Q: The target is a clathrin/coatomer adaptor adaptin-like N-terminal domain-containing protein.

Target sequence: MEGGDLDPKVLSELKELATEVDVDFVRKAVRAIGRCAIKVETSTERCVSTLLELIQTKVNYVVQEAIVVIKDIFRKYPNRYESIISTLCENLDTLDEPEAR

Starting minibinder sequence: PSGAEIMRAKMTVITRKLIAEAKVVIRKLDREFMEALREYREADASGLYSRAEVERKERRADEASARVVAALMYWLSLVYILPGL

Predicted structure:
């Protein structure tokens, strides 16, 4: 049985949970996205893209958790992940800006 | 401003400079990776290169990707600490 694609509804639900005000819920949701990226290789690109969207919310604890999770994904899959590298490179300018407000 | 506030401001400026320099390096390494990957894929698909030549091109692409990842991990580490400065 091949590890198939992650159900888009599950990924969307995790993203919604990660935008909640409950810090514990948000941390668990972000970590779950990371586990999905690691466990289901075909979904890694979508999970990384979702983590990048969460980083752009500029909520400090969400950003910090998402960056840790992305580092974990790179550690697990150090081989040529050209799409992940491309995605991060496209966002270099937006990820390092502090919250202006 | 206090001395602590001045020191934090200086560390933030230094960190932002390191981030900017890391981005330049990442973009250069990404271009090199994409070129090496293209060369490997073309050689592998063409059948015009010896097995050893294709393997050398593959290793070059792998090494280039590893450099990009290392630079991205370094850059992410800088971004991670920036809000704490």
């Amino acid at each position: 049985m091949e590890g198939g694609d992650l159900d888009p509804k599950v990924l969307s639900e995790l993203k919604e949970l990660a935008t909640e005000v409950d810090v514990d819920f948000v941390r668990k949701a972000v970590r779950a996205i990371g586990r999905c990226a690691i466990k289901v290789e075909t979904s890694t690109e979508r999970c990384v893209s979702t983590l990048l969207e969460l980083i752009q919310t500029k909520v400090n604890y969400v950003v910090q958790e998402a960056i840790v999770v992305i580092k974990d994904i790179f550690r697990k899959y150090p081989n040529r992940y050209e799409s992940i590298i491309s995605t991060l490179c496209e966002n270099l300018d937006t990820l390092d800006e502090p919250e202006a407000r | 401003p206090s001395g602590a506030e001045i020191m934090r401001a200086k560390m933030t400026v230094i960190t932002r400079k390191l981030i900017a320099e890391a981005k330049v390096v990442i973009r250069k390494l990404d271009r090199e990776f994409m070129e090496a990957l293209r060369e490997y894929r073309e050689a592998d698909a063409s059948g015009l290169y010896s097995r050893a030549e294709v393997e050398r091109k593959e290793r070059r692409a792998d090494e280039a990707s590893a450099r990009v990842v290392a630079a991205l991990m370094y850059w992410l580490s800088l971004v991670y600490i920036l809000p704490g400065l």

A: Nothing here is measured; both the structures and the effects on binding are computed predictions.

Q: The first step is I26K, where binder Ile26 rests against target Leu92. Is it positive, negative, or null for affinity?

A: Negative, the prediction says. The variant cannot be placed reliably on the target. A charged lysine is probably a poor substitute for a hydrophobic side chain beside leucine. The starting sequence remains the working design.

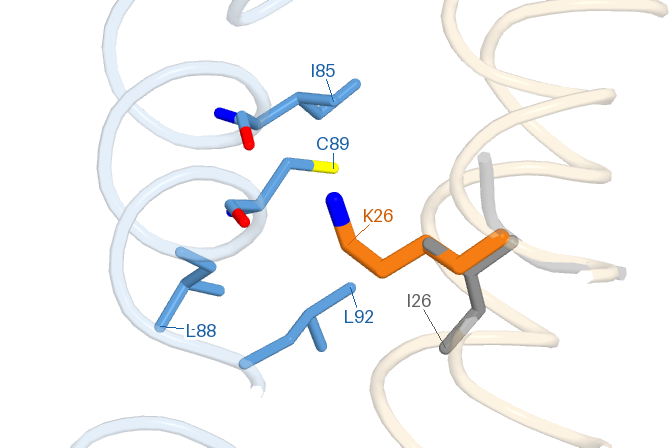
I26K near target Ile85, Leu88, Cys89 and Leu92, with the old side chain gray, the new one orange and target residues blue. In every panel, a dashed line is a polar contact in that particular model; the text follows the consensus of the predictions, so the two can differ.

Q: Binder Leu72 touches target Ile85 and Leu88, and binder Tyr80 touches target Gln64 and Ile67. Good or bad for binding: L72V+Y80N?

A: Bad, as modelled, and no dependable arrangement emerges. Both swaps shrink a side chain and may leave hydrophobic surface uncovered, though their effects cannot be separated. Neither is kept.

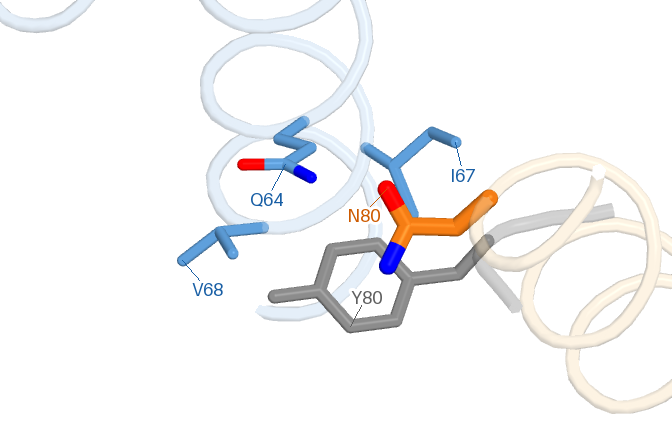
Y80N with target Gln64, Ile67 and Val68.

Q: Binder Glu58 forms a salt bridge with target Arg80. Does E58K disrupt association with the target?

A: No, predicted association is about the same, although the variant's position is uncertain. That bridge may contribute little, but there are no trustworthy contacts to explain the result. The working design keeps Glu58.

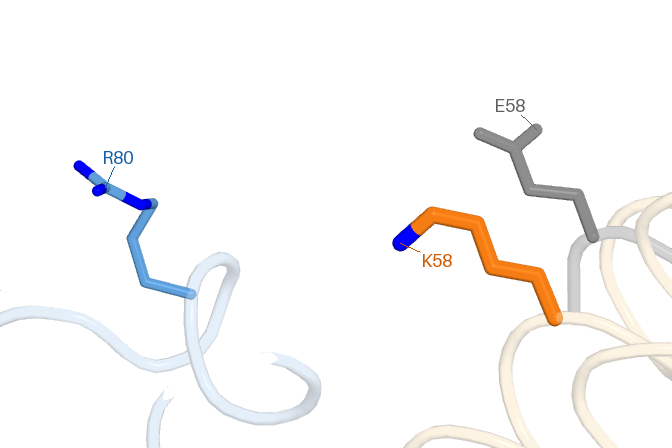
E58K with target Arg80.

Q: Binder Ser65 grazes target Ile85, and binder Leu76 lies against target Ile67. How does S65V+L76V rate for affinity?

A: Negative, most likely, with no settled placement predicted. The shorter valine at 76 may fail to reach target Ile67, and valine generally suits helices poorly. Either swap could be responsible, and both are dropped.

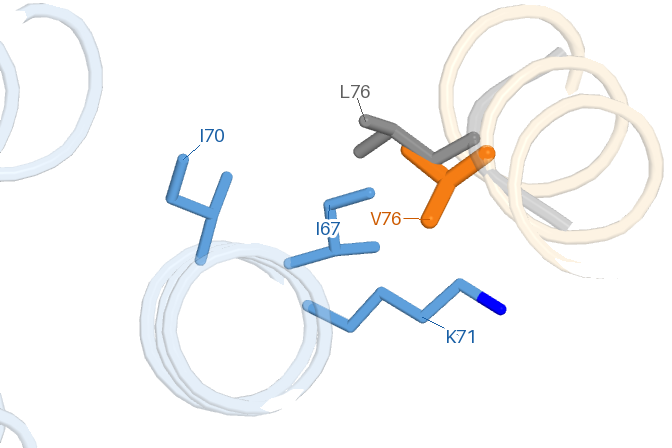
L76V with target Ile67, Ile70 and Lys71.

Q: Binder Phe33 sits against target Glu82 and Ile85. Is F33Y good or bad for binding?

A: Neither, by the prediction. Tyrosine meets the same target residues, suggesting that the ring does the work and the hydroxyl adds little. Phe33 stays.

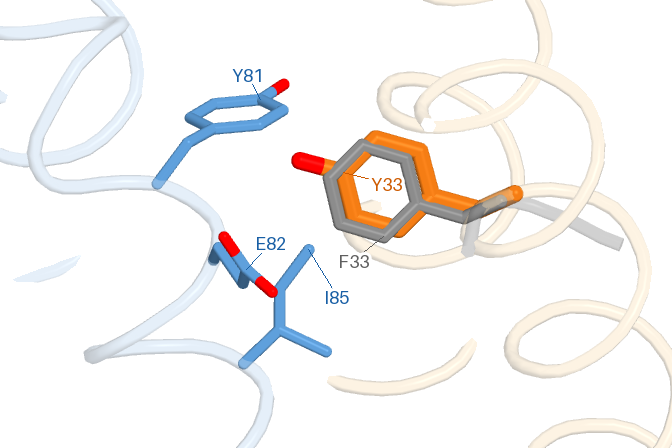
F33Y with target Tyr81, Glu82 and Ile85.

Q: Does F33E, replacing that same ring beside target Glu82 and Ile85, disrupt association?

A: Yes, association is predicted to suffer, and the binder's placement becomes unclear. Unlike tyrosine, glutamate gives up the ring, and it could also repel target Glu82. The swap is left behind.

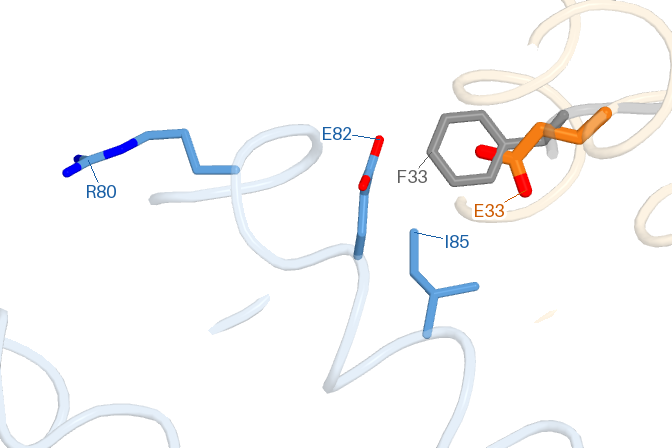
F33E with target Arg80, Glu82 and Ile85.

Q: Near the end of the binder's second helix, Tyr80 touches target Gln64 and Ile67, while Pro83 only brushes target Asn60. How does Y80R+P83W rate for affinity?

A: Strongly positive in the prediction, and this becomes the working design. Binder Arg80 lies against target Val63 and Ile67, and binder Trp83 against target Lys58. Elsewhere, binder Leu85 reaches target Lys58 and Val63, and binder Lys23 gains a hydrogen bond to the backbone of target Leu92. Trading proline for a large ring may steady the helix end and cover more surface, but neither swap can claim the gain alone.

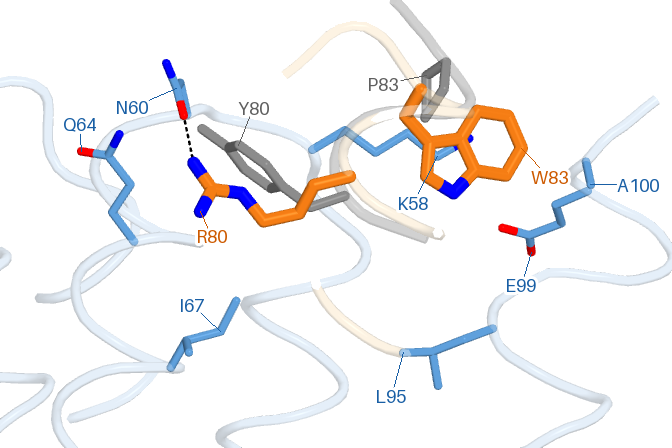
Y80R+P83W with target residues including Lys58, Asn60, Gln64 and Ile67.

Q: Binder Ser65 lightly touches target Tyr81 and Ile85, and binder Met73 rests on target Lys71 and Phe74. Good or bad for binding: S65F+M73W?

A: Very bad, as computed, with no reliable fit. Two bulky rings may crowd this face of the helix, though one alone could be the trouble. Neither is carried forward.

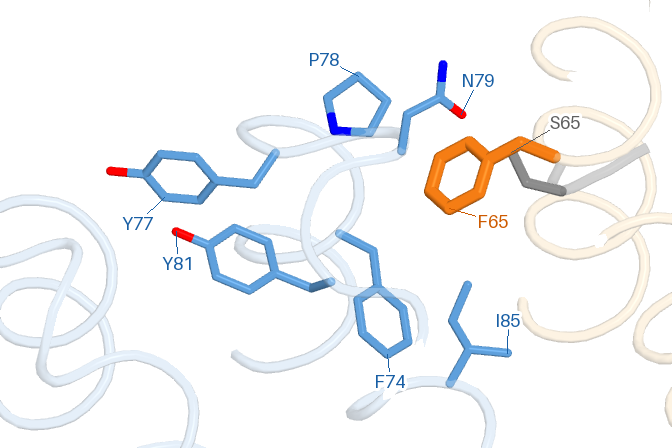
S65F with target residues including Phe74, Tyr81 and Ile85.

Q: Binder Asp30, in the first helix, touches target Cys89. Does D30Y disrupt association?

A: No, modelled association is essentially unaffected. Tyrosine spreads over target Ile85, Ser86 and Cys89, and binder Ser77 and Arg80 gain hydrogen bonds to target Lys71 and Gln64, respectively. However, the contacts recently gained by binder Lys23 and Leu85 disappear, so gains and losses may cancel. Asp30 stays.

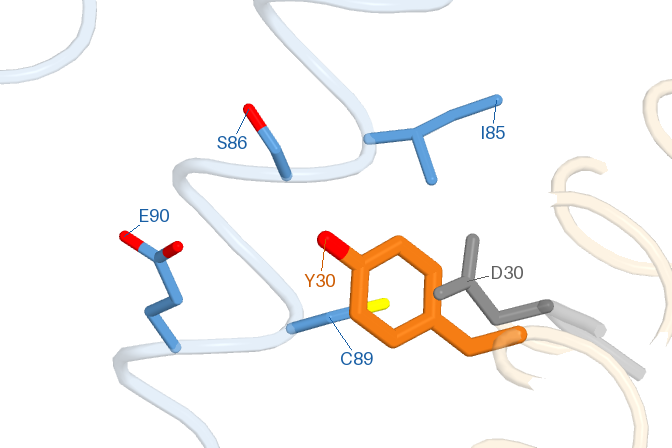
D30Y with target Ile85, Ser86, Cys89 and Glu90.

Q: Binder Phe33 meets target Glu82 and Ile85, and binder Trp83 meets target Lys58. Is F33Y+W83F positive, negative, or null for affinity?

A: Null is the expectation. Binder Tyr33 retains only target Ile85, while Phe83 touches target Lys58, Val63 and Pro98. Among other shifts, binder Arg16 gains a salt bridge to target Glu97, and binder Leu85 loses its contacts. A smaller ring at 83 seems adequate in this setting, but the working design is unchanged.

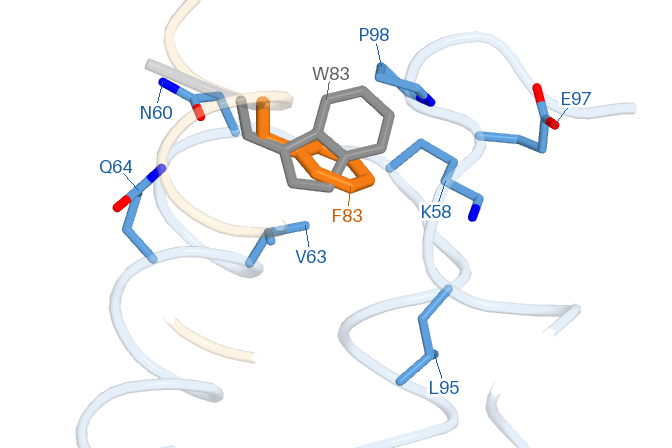
W83F with target residues including Lys58, Val63 and Pro98.

Q: Binder Ser65 still makes only glancing contact with target Tyr81 and Ile85. Good or bad for binding: S65E?

A: Very good, according to the prediction, and it joins the working design. Glutamate lies along target Arg80 and Tyr81 and hydrogen-bonds to the latter's backbone. Further along the helix, binder Leu76 reaches target Ile70, Ser77 hydrogen-bonds to target Lys71, and Val79 meets target Ile67, although binder Leu85 loses its contacts. A long, acidic side chain that accepts a backbone hydrogen bond near an arginine plausibly anchors the helix.

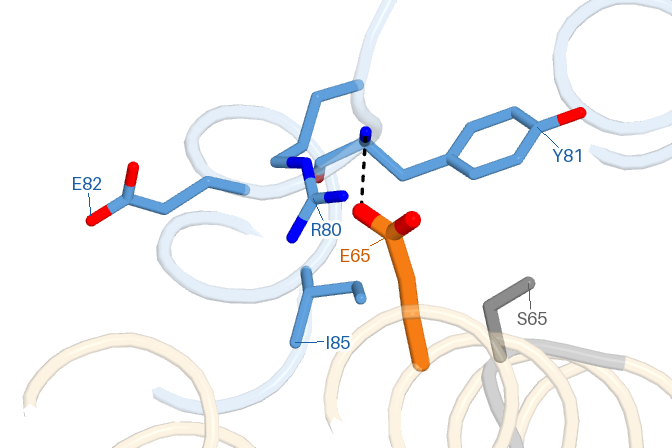
S65E with target Arg80, Tyr81, Glu82 and Ile85.

Q: Binder Val68 touches target Ile85. Binder Trp83 now lies among target Lys58, Val63, Glu97 and Pro98, with hydrogen bonds to the backbone of target Leu95 and, through its own backbone, to target Asn60. Does V68I+W83Y disrupt association?

A: Yes, predicted association is severely disrupted, leaving no clear placement. Tyrosine may not reproduce tryptophan's shape and hydrogen bonding, or isoleucine may crowd target Ile85. Both swaps are dropped.

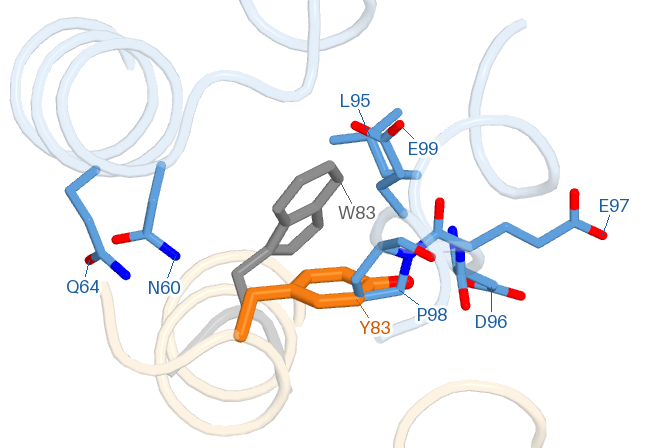
W83Y with target residues including Asn60, Leu95, Glu97 and Pro98.

Q: Binder Arg27 touches target Leu92 and forms a salt bridge with Asp93, while binder Arg41 pairs with target Glu82. How does R27Y+R41E rate for affinity?

A: Strongly negative, as computed, and the arrangement is uncertain. The likely cost is removing positive partners for two target acids, with possible repulsion at Glu82. Each swap's share is unknown, and both arginines stay.

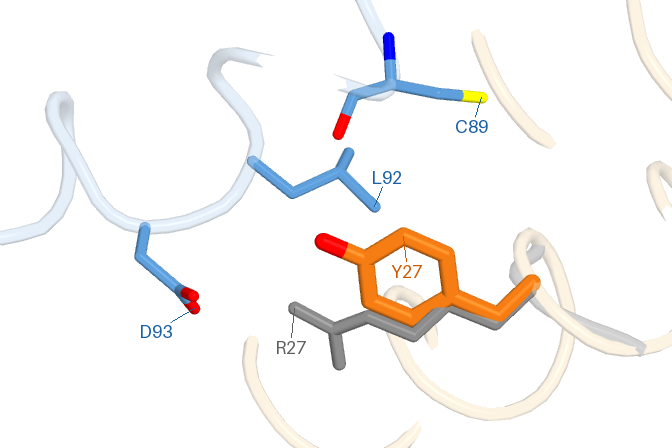
R27Y with target Cys89, Leu92 and Asp93.

Q: Binder Asp62 forms a salt bridge with target Arg80, and binder Leu72 nestles among target Phe74, Ile85 and Leu88. Good or bad for binding: D62E+L72F?

A: Very bad, in the model. Binder Glu62 finds no lasting partner. Phe72 keeps leucine's neighbours and adds target Cys89, but binder Leu37, Val69 and Leu76 lose touch with target Arg80, Ile85 and Ile70, respectively. The ring may wedge the surfaces apart, or the lost bridge may matter more. Neither swap is kept.

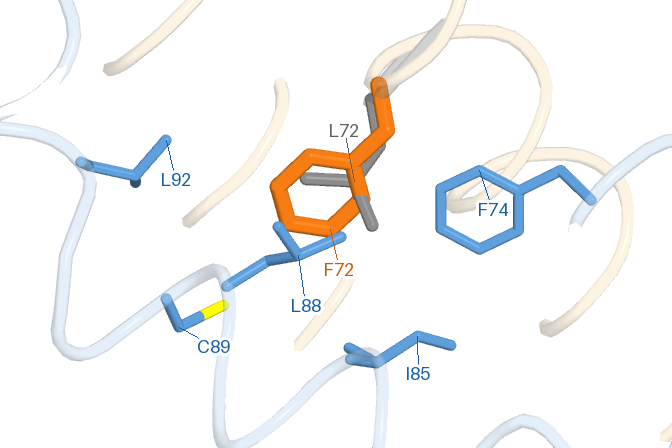
L72F with target Phe74, Ile85, Leu88, Cys89 and Leu92.

Q: Binder Arg16 hydrogen-bonds to the backbone of target Asp96. Does R16N disrupt association?

A: Yes, association is expected to weaken greatly. Asparagine makes no consistent contact, and binder Leu82 also loses touch with target Asp96. Arginine's length is probably needed to reach this loop, and it stays.

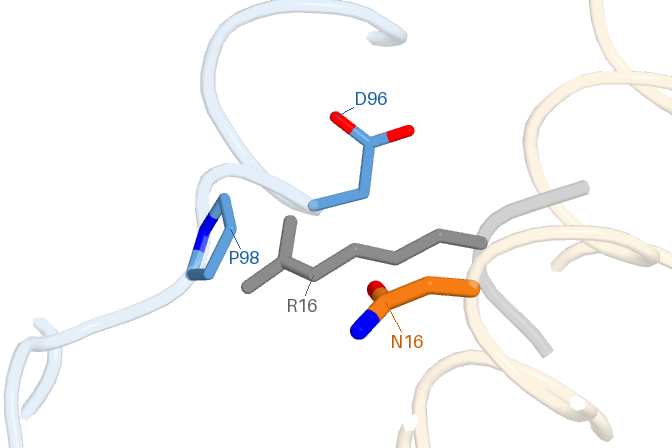
R16N with target Asp96 and Pro98.

Q: Binder Glu65 contacts target Arg80 and Tyr81, including that backbone hydrogen bond. Is E65A positive, negative, or null for affinity?

A: Sharply negative, by the prediction. Alanine still touches target Tyr81 but loses the hydrogen bond. Binder Leu37 and Asp62 also part from target Arg80, and binder Leu76 from target Ile70. This supports the idea that glutamate holds neighbouring contacts in place. Glu65 stays.

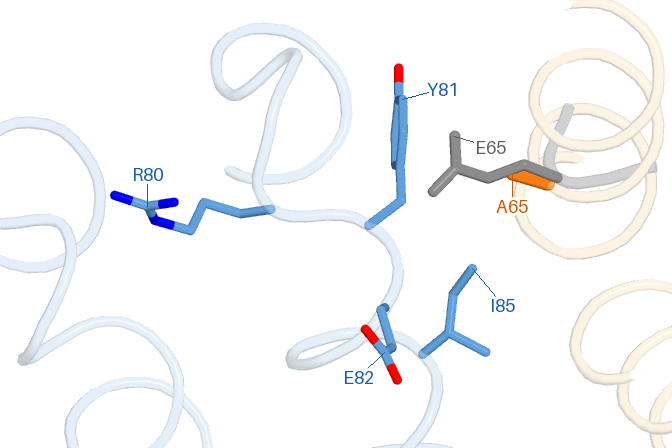
E65A with target Arg80, Tyr81, Glu82 and Ile85.

Q: Binder Trp83 spans target Lys58, Val63, Glu97 and Pro98 and hydrogen-bonds with target Asn60 and Leu95. Good or bad for binding: W83F alone?

A: Very bad, as predicted, with no dependable placement, so Trp83 stays. Phenylalanine has no ring NH to offer the backbone of target Leu95. It is tolerated alongside F33Y before S65E arrives, when tryptophan lacks that bond and touches less, so the cost probably depends on how the ring is seated.

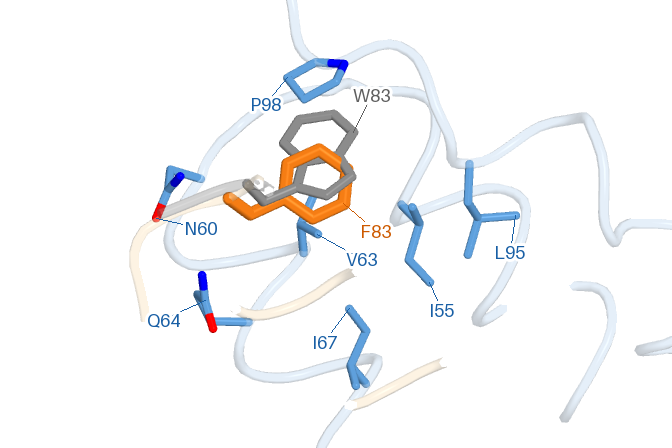
W83F with target residues including Asn60, Val63, Leu95 and Pro98.

Q: Binder Lys23 lies across target Leu92 and forms salt bridges with target Asp93 and Asp96. Does K23V disrupt association?

A: Yes, computed association is much weaker, and the binder's position is unresolved. Valine is short and uncharged, so it presumably forfeits both bridges. Lys23 stays.

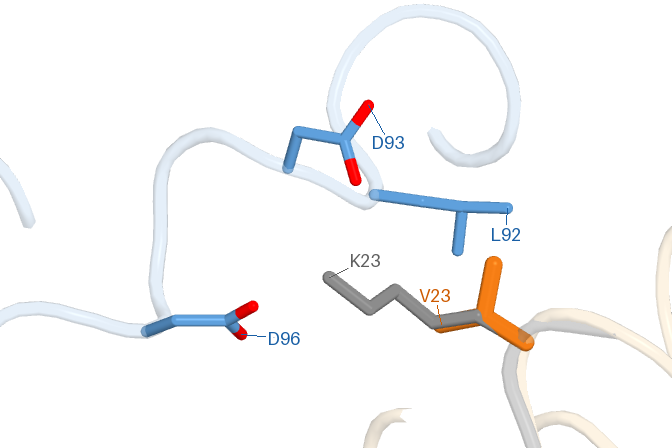
K23V with target Leu92, Asp93 and Asp96.

Q: Which design comes out best overall?

A: The working design carrying S65E+Y80R+P83W. It is predicted to bind far better than the start, with a confidently modelled interface.

Final sequence: PSGAEIMRAKMTVITRKLIAEAKVVIRKLDREFMEALREYREADASGLYSRAEVERKERRADEAEARVVAALMYWLSLVRILWGL

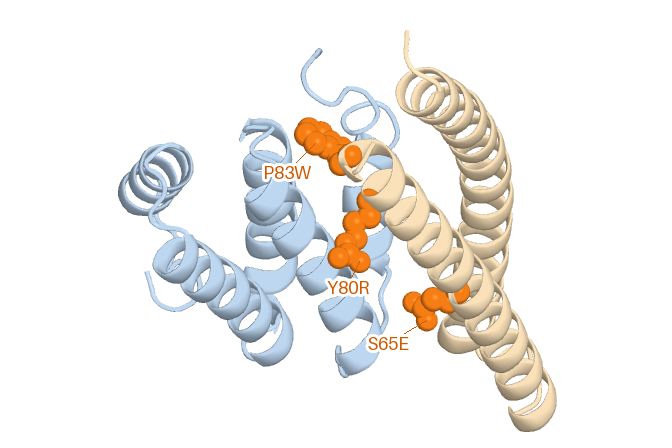
The whole final complex, with the target pale blue, the binder pale orange and the side chains changed by S65E+Y80R+P83W as orange spheres.

Q: What does this target want from a binder?

A: The predictions favor a hydrophobic centre, with binder Ile26, Leu72, Met73 and Leu76 covering target Leu92, Leu88, Ile85, Phe74 and Ile67, and an aromatic ring at binder position 33. Around it, they favor long, basic side chains on the first helix: Lys23, Arg27 and Arg41 for target Asp93, Asp96 and Glu82, and Arg16 for the backbone of target Asp96. On the second helix, they favor Glu65 for the backbone of target Tyr81, and Trp83 between the target loops bearing Lys58 and Leu95. Binder Arg80 hydrogen-bonds to target Gln64, though its separate contribution is unknown.

They weigh against putting charge at binder positions 26 or 33, shortening the side chains at 16, 23 or 65, and replacing a well-seated Trp83 with a smaller ring. Less certainly, because those swaps come in pairs, they also discourage removing the arginines at 27 and 41, or shrinking or enlarging the central hydrophobic residues.